# Tuning a minibinder against a putative phage protein

The target is a putative phage protein from Lactobacillaceae.

Target sequence: MAVSLEDLKSSLRVDSEADDKLLSGYILAALQYIKNAIGTEDDAFYADASVTTLVDVATIALASGYYTFRTSLSLVQAFPVDLATNSIIAQLRGNYANYLAEKGAYDGDKST

Starting binder: SSEEIAEKYLELIKALENKDGVIEKAEEIFDELIEVSKNESIKNIFEMLKEGTKEQLEKMLENGYPEEQIKQYLTVILAIINFLLNQ

Computed backbone of the complex, before any changes:
Amino acid sequence: MAVSLEDLKSSLRVDSEADDKLLSGYILAALQYIKNAIGTEDDAFYADASVTTLVDVATIALASGYYTFRTSLSLVQAFPVDLATNSIIAQLRGNYANYLAEKGAYDGDKST
Amino acid sequence: SSEEIAEKYLELIKALENKDGVIEKAEEIFDELIEVSKNESIKNIFEMLKEGTKEQLEKMLENGYPEEQIKQYLTVILAIINFLLNQ
């Protein structure tokens, strides 16, 4: 299940509706970045609950960072929101590569 | 859970204003979250966040970042914690 606007607002403790369009845009931008960094050759990978949980955490981290630093980009790229996001993406890239390799092995095996 | 996050934020801000103990306070918060988590995946995510947060706070304090920017960073960390607590 993808991160909702209400999820992000609750996570940030934002009660106003003034930034709803901005926050929704940040969620979409974050999700697009994450999926592009991992891979989109087979979207069935993203249906697994363990993958969804990690993607949701990375989405919250990026979108929250986009929102919090929207007027001031003074942090070096190594702030821990980036580290946690990068670690999650790196883990999922490895899992995705293994997922594709296992899928190819099954497809090849079944041809016998 | 909203009330718990507000309390944790105030504790971190208080520790930050003292310029001492903010890293230890963050570690205490994550250790508590890890202890009470029943989901191994969420527990592992809290462990990753704990180490990343400690490292970043060390860097920000050593480099003399403005207190306001450290507060902004802590806001993001607490948003992630709040999200995980609602899972």
């Amino acid at each position: 299940m993808a991160v909702s606007l209400e999820d992000l607002k609750s996570s940030l403790r934002v009660d106003s509706e003034a930034d709803d369009k901005l926050l929704s845009g940040y969620i979409l931008a974050a999700l697009q970045y994450i999926k592009n960094a991992i891979g989109t050759e087979d979207d069935a990978f993203y249906a697994d609950a363990s993958v969804t949980t990690l993607v949701d955490v990375a989405t919250i981290a990026l979108a929250s960072g986009y929102y919090t630093f929207r007027t001031s980009l003074s942090l070096v790229q190594a702030f821990p929101v980036d580290l946690a996001t990068n670690s999650i993406i790196a883990q999922l890239r490895g899992n995705y590569a293994n997922y594709l390799a296992e899928k190819g092995a099954y497809d090849g095996d079944k041809s016998t | 859970s909203s009330e718990e996050i507000a309390e944790k934020y105030l504790e971190l801000i208080k520790a930050l204003e003292n310029k001492d103990g903010v890293i230890e306070k963050a570690e205490e918060i994550f250790d508590e979250l890890i202890e009470v988590s029943k989901n191994e995946s969420i527990k592992n995510i809290f462990e990753m966040l704990k180490e990343g947060t400690k490292e970043q706070l060390e860097k920000m304090l050593e480099n003399g970042y403005p207190e306001e920017q450290i507060k902004q960073y802590l806001t993001v960390i607490l948003a992630i914690i709040n999200f995980l607590l609602n899972q």

All structures here were predicted, and every outcome reflects a computed assessment of the interface, not a measurement.

## 1. V76→Q/N82→L

Both mutations lay in binder helix 4. V76 rested against target S64, G65, T68 and V81, while N82 touched target S11 and hydrogen-bonded to the backbone of target S10.

The modelled interface deteriorated, and the candidate could not be placed reliably. Glutamine may have been too long and polar for valine's site, and leucine cannot form asparagine's hydrogen bond. Either could have been responsible.

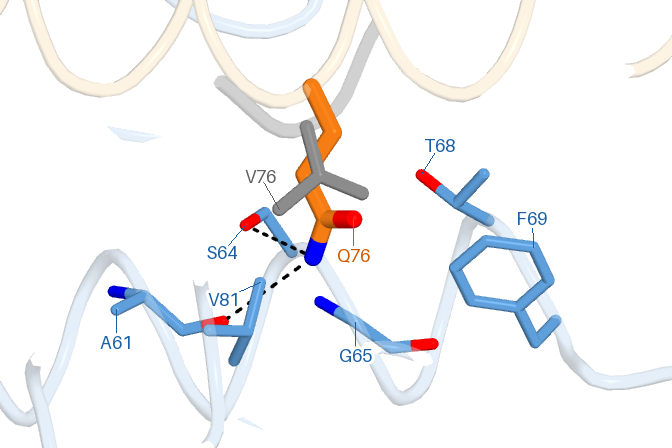
V76→Q near target S64, G65, T68 and V81, with the old side chain gray, the new one orange and target residues blue. Only one of the repeated predictions is pictured each time, with dashes for its possible hydrogen bonds; the discussion ignores those that don't recur across predictions.

## 2. S41→L

S41, in binder helix 3, had no lasting contact with the target.

The modelled interface improved, making this the best design so far. Leucine reached target S50, T53 and L54, probably burying surface that serine had left uncovered. The gain came even though binder Q56 lost its hydrogen bond to the backbone of target F79.

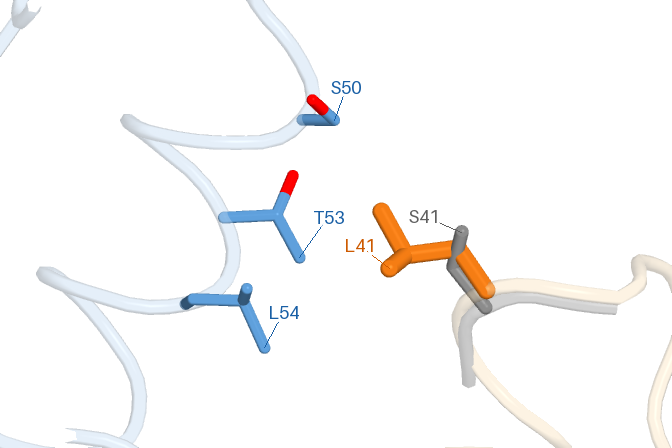
S41→L beside target S50, T53 and L54.

## 3. Q69→S/A79→G

In binder helix 4, Q69 grazed target F69, and A79 sat against target S11 and L12.

This pair made the modelled interface deteriorate, leaving the binding geometry uncertain. Both mutations shortened side chains, and glycine also tends to destabilize helices, so lost packing or a looser helix could explain the result.

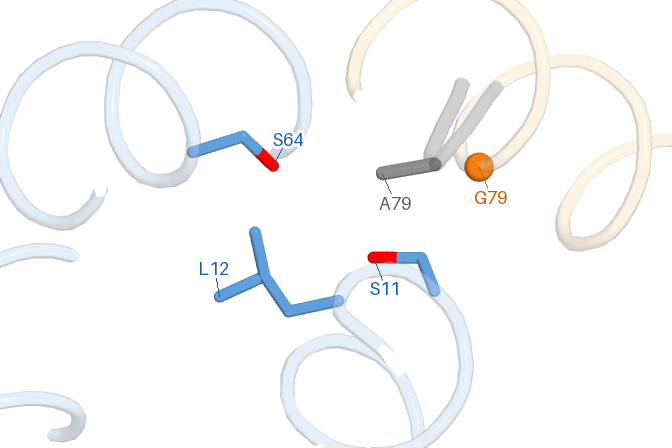
A79→G near target S11, L12 and S64.

## 4. G52→W/F83→K

Binder G52, in helix 3, only skimmed target L83 and A84. Binder F83, in helix 4, lay against target D7, D56, V57 and I60.

The modelled interface deteriorated sharply, with no dependable placement. Despite the nearby aspartates, lysine may have been a poor substitute for a ring covering valine and isoleucine. Tryptophan could also have crowded the gap at position 52.

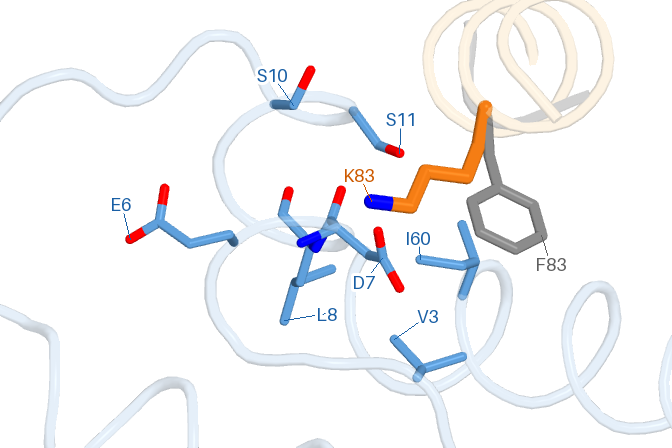
F83→K near target D7 and I60, with the variant superimposed on the earlier design's pose.

## 5. L41→N/Q72→I

Binder L41 covered target S50, T53 and L54, while Q72, in helix 4, leaned on target T68 and F69.

A large deterioration of the modelled interface followed, and the docking became unreliable. Asparagine presumably surrendered leucine's hydrophobic packing, although the shorter, branched isoleucine may have contributed too.

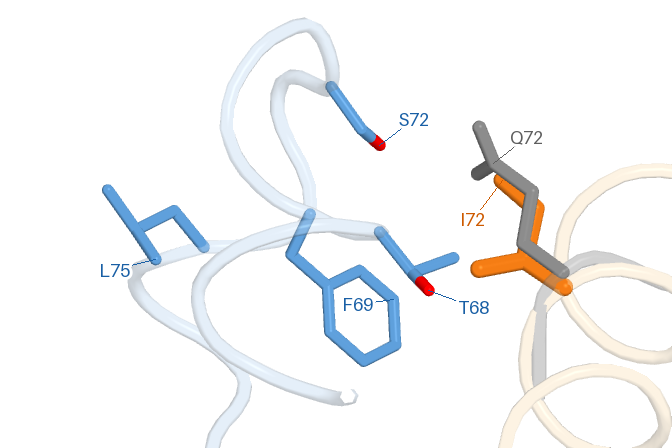
Q72→I near target T68, F69 and S72.

## 6. G52→A/N82→Q

In the best design so far, binder G52 only brushed target L83 and A84, and binder N82 made marginal contact with target S11 and R13.

The modelled interface held roughly steady, and neither mutation was kept. Alanine settled against target L83 and A84, and glutamine against target S11. The backbones of binder S2 and A79 gained hydrogen bonds to target R13 and S11, respectively. These additions did not translate into a better outcome.

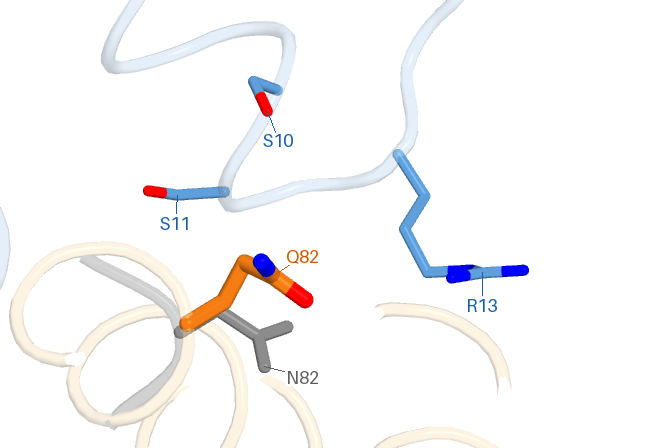
N82→Q beside target S10, S11 and R13.

## 7. I80→W

Binder I80, in helix 4, pressed against target A61.

The modelled interface deteriorated greatly, and no convincing arrangement of the complex emerged. The bulky indole ring probably did not fit where the binder helix passed close to the target.

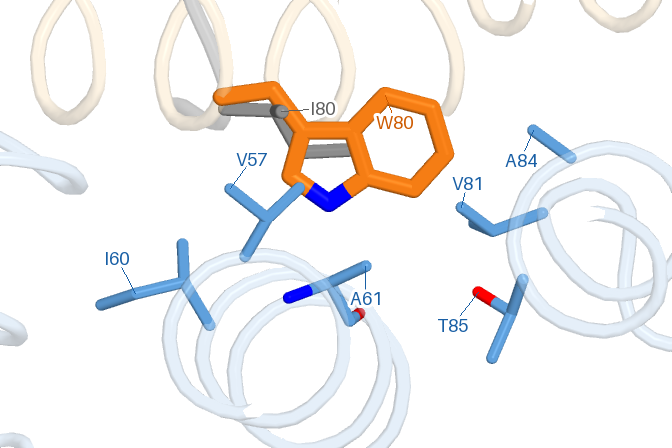
I80→W near target V57, I60 and A61.

## 8. Q72→K/L78→S

In binder helix 4, Q72 contacted target T68 and F69, while L78 had no persistent partner on the target.

The modelled interface improved greatly, and both mutations were carried forward. Lysine preserved the packing and added a hydrogen bond to target T71, while serine lightly touched target S11. A long carbon chain with a polar tip plausibly suited position 72, but its effect could not be separated from that of removing the leucine.

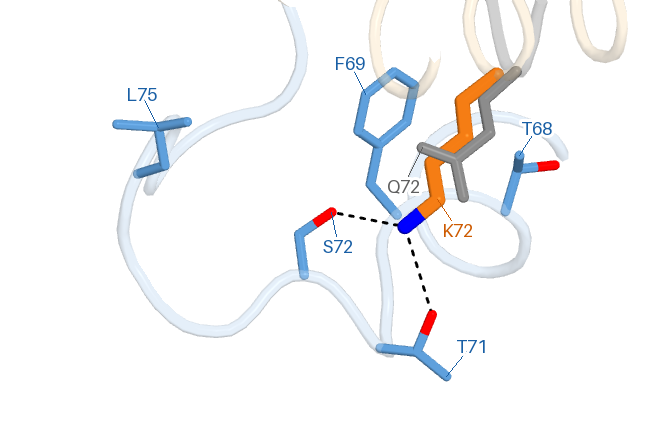
Q72→K beside target T68, F69 and T71.

## 9. M48→W/K59→F/P66→V/N82→Q

In binder helix 3, M48 touched target I88 and K59 grazed target L83. Binder P66, in a loop, had no regular target contact. Binder N82 now lay against target S11 and hydrogen-bonded to its backbone.

Together, these mutations made the modelled interface deteriorate. Tryptophan still touched target I88, while phenylalanine and valine found no steady partners. Glutamine stayed against target S11 without the hydrogen bond, and binder E55 lost contact with target L83. Those losses may have mattered, but no single mutation could be blamed.

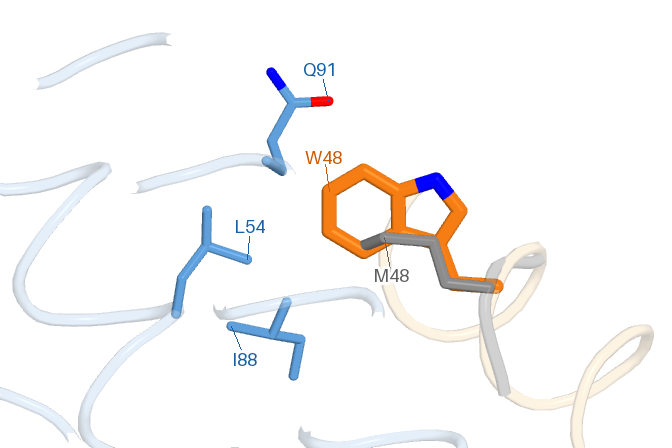
M48→W near target L54, I88 and Q91.

## 10. L41→E

Binder L41 still lay across target S50, T53 and L54.

The modelled interface deteriorated severely. Glutamate kept the contacts with target S50 and T53 but lost L54. This suggested that position 41 needed hydrophobic character as well as reach, in line with leucine's earlier advantage over serine.

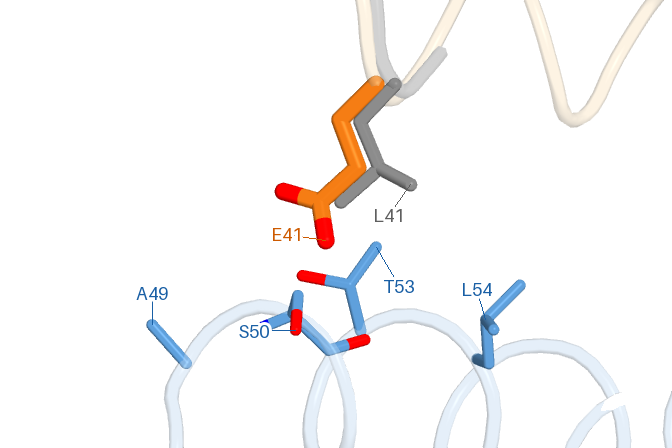
L41→E beside target S50, T53 and L54.

## 11. I45→V/M60→T

In binder helix 3, I45 met target L54 and V57, whereas M60 made no sustained target contact.

The result was a deterioration of the modelled interface. Valine retained only target V57, and threonine remained unengaged. Binder E55 also lost target L83, and binder V76 lost target G65. The shorter reach at position 45 was a plausible cause, though threonine could have unsettled the binder's helix.

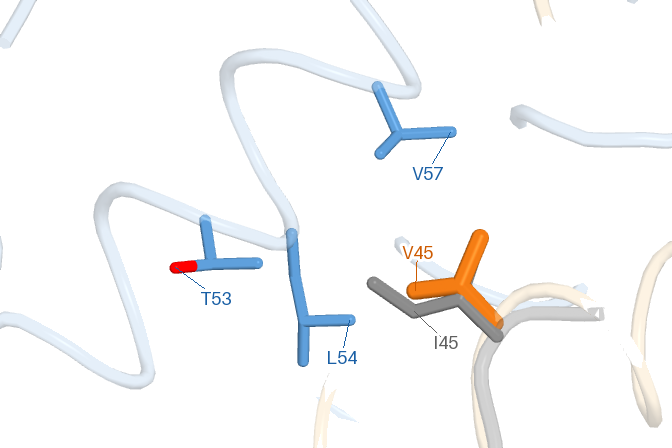
I45→V near target T53, L54 and V57.

## 12. E51→S/I80→A

Binder E51, in helix 3, had no stable contact with the target, and binder I80 rested on target A61.

The modelled interface improved, and this became the best design so far. Serine remained unengaged, while alanine only brushed target V57, I60 and A61. Elsewhere, binder M48 reached target Q91, and binder Q56 met target D82 and hydrogen-bonded to the backbone of target L83. Binder I45 lost target V57, and binder L49 lost target A84.

A smaller residue at position 80 may have let the binder settle differently, consistent with tryptophan's poor showing, but alanine was not tested alone.

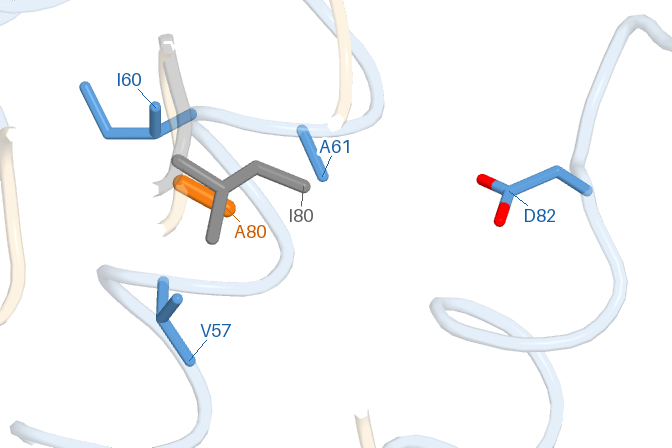
I80→A near target V57, I60 and A61.

## 13. E47→K/K59→L/E62→K/Q69→I

In binder helix 3, E47 and E62 lacked steady target contacts, and K59 skimmed target L83. Q69, in helix 4, just reached target F69.

An improvement in the modelled interface brought all four mutations into the best design so far. Leucine lay against target F79 and isoleucine against target F69, giving each aromatic ring a hydrophobic partner. The new lysines made no lasting contacts, though their charge might have complemented this acidic target. The individual contributions remained unresolved.

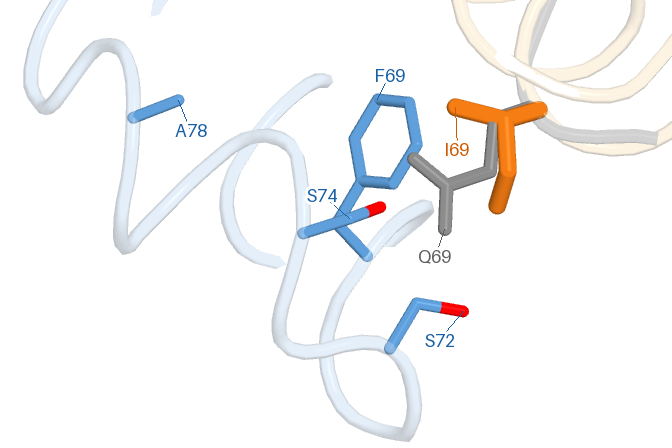
Q69→I beside target F69.

## 14. A79→T

Binder A79 nestled against target S11 and L12.

The modelled interface deteriorated. Threonine kept those contacts and added target I60 and S64, but binder V76 lost target S64. The branched side chain may have wedged into a space sized for a methyl group, disturbing its neighbour's fit.

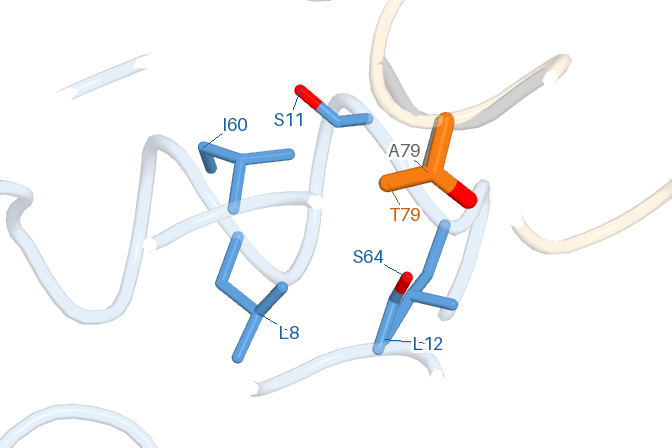
A79→T near target S11, L12, I60 and S64.

## 15. A80→D

Binder A80 made light contact with target V57, I60 and A61.

Here the modelled interface deteriorated steeply. Aspartate touched target A61 and hydrogen-bonded to its backbone, and binder I45 regained target V57. However, binder L10 lost target R13, binder V76 lost target G65, and binder Y73 lost its hydrogen bond to target D82. Burying a charge among nonpolar residues probably cost more than the new contacts returned.

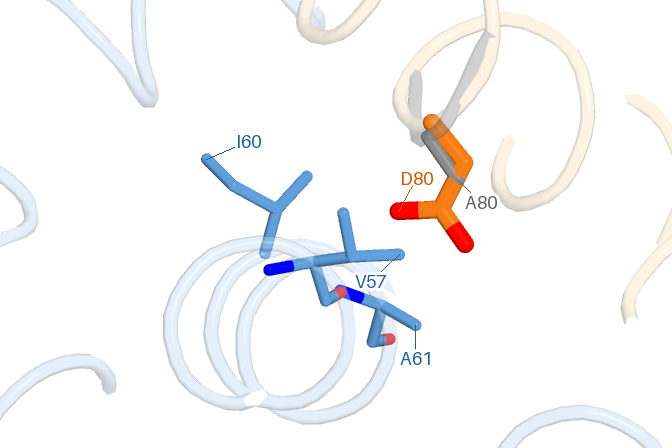
A80→D beside target V57, I60 and A61.

## 16. V76→S/N82→E

Binder V76 spanned target A61, S64, G65, T68 and F69. Binder N82 touched target S11 and hydrogen-bonded to its backbone.

The modelled interface deteriorated with this pair. Serine retained only target S64. Glutamate stayed against target S11 but traded the hydrogen bond for a salt bridge with target R13, and binder T75 picked up target T68. These gains apparently did not offset the lost packing and hydrogen bond.

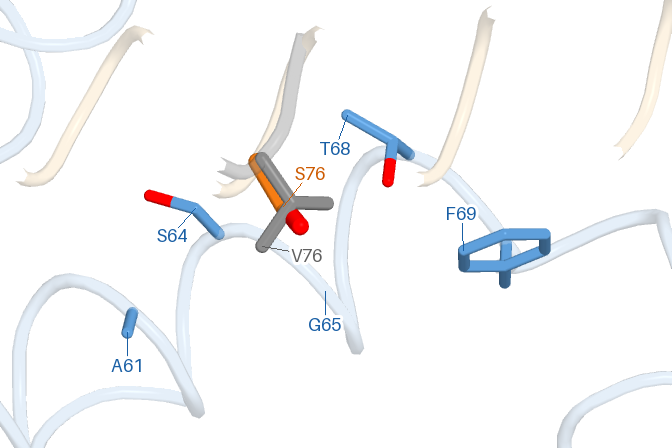
V76→S near target A61, S64, G65, T68 and F69.

## The best design and what the predictions favor

Candidate 13 was the best overall, with a confidently modelled interface far better than the starting one. It carried S41→L/E47→K/E51→S/K59→L/E62→K/Q69→I/Q72→K/L78→S/I80→A.

Final binder: SSEEIAEKYLELIKALENKDGVIEKAEEIFDELIEVSKNELIKNIFKMLKSGTKEQLELMLKNGYPEEIIKKYLTVISAAINFLLNQ

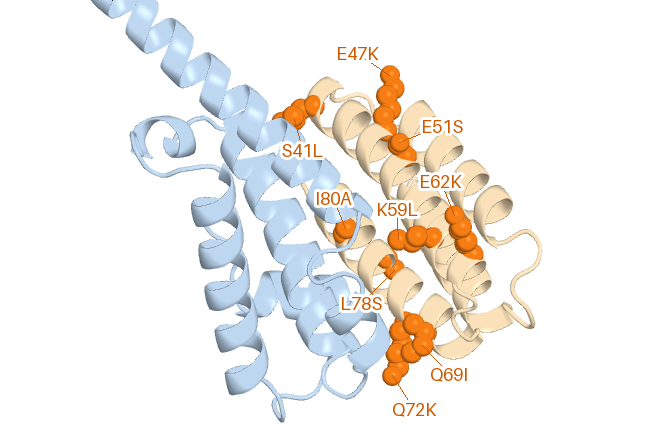
The final complex, with the target pale blue, the binder pale orange and side chains that differ from the start shown as orange spheres.

The predictions favor hydrophobic side chains along binder helix 3: L41 by target S50 and T53, I45 on target L54, M48 on target I88 and Q91, and L59 on target F79. In helix 4, they favor I69 on target F69, V76 around target G65, and F83 over target V57 and I60. Small residues suit the tight stretch between V76 and F83, with A79 against target S11 and L12 and A80 facing target A61.

Polar groups in the final model supplied hydrogen bonds: binder K72 to target S72, binder Y73 to target D82, and binder Q56 and N82 to the backbones of target L83 and S11, respectively.

The clearest things to avoid, each shown by a single mutation, are negative charge at binder positions 41 and 80, a bulky ring at 80, and threonine's branching at 79. Paired mutations also argue, less directly, against polar replacements for V76 and F83. Overall, the predictions favor side chains matched to the size and polarity of their site, even over alternatives that touch more of the target.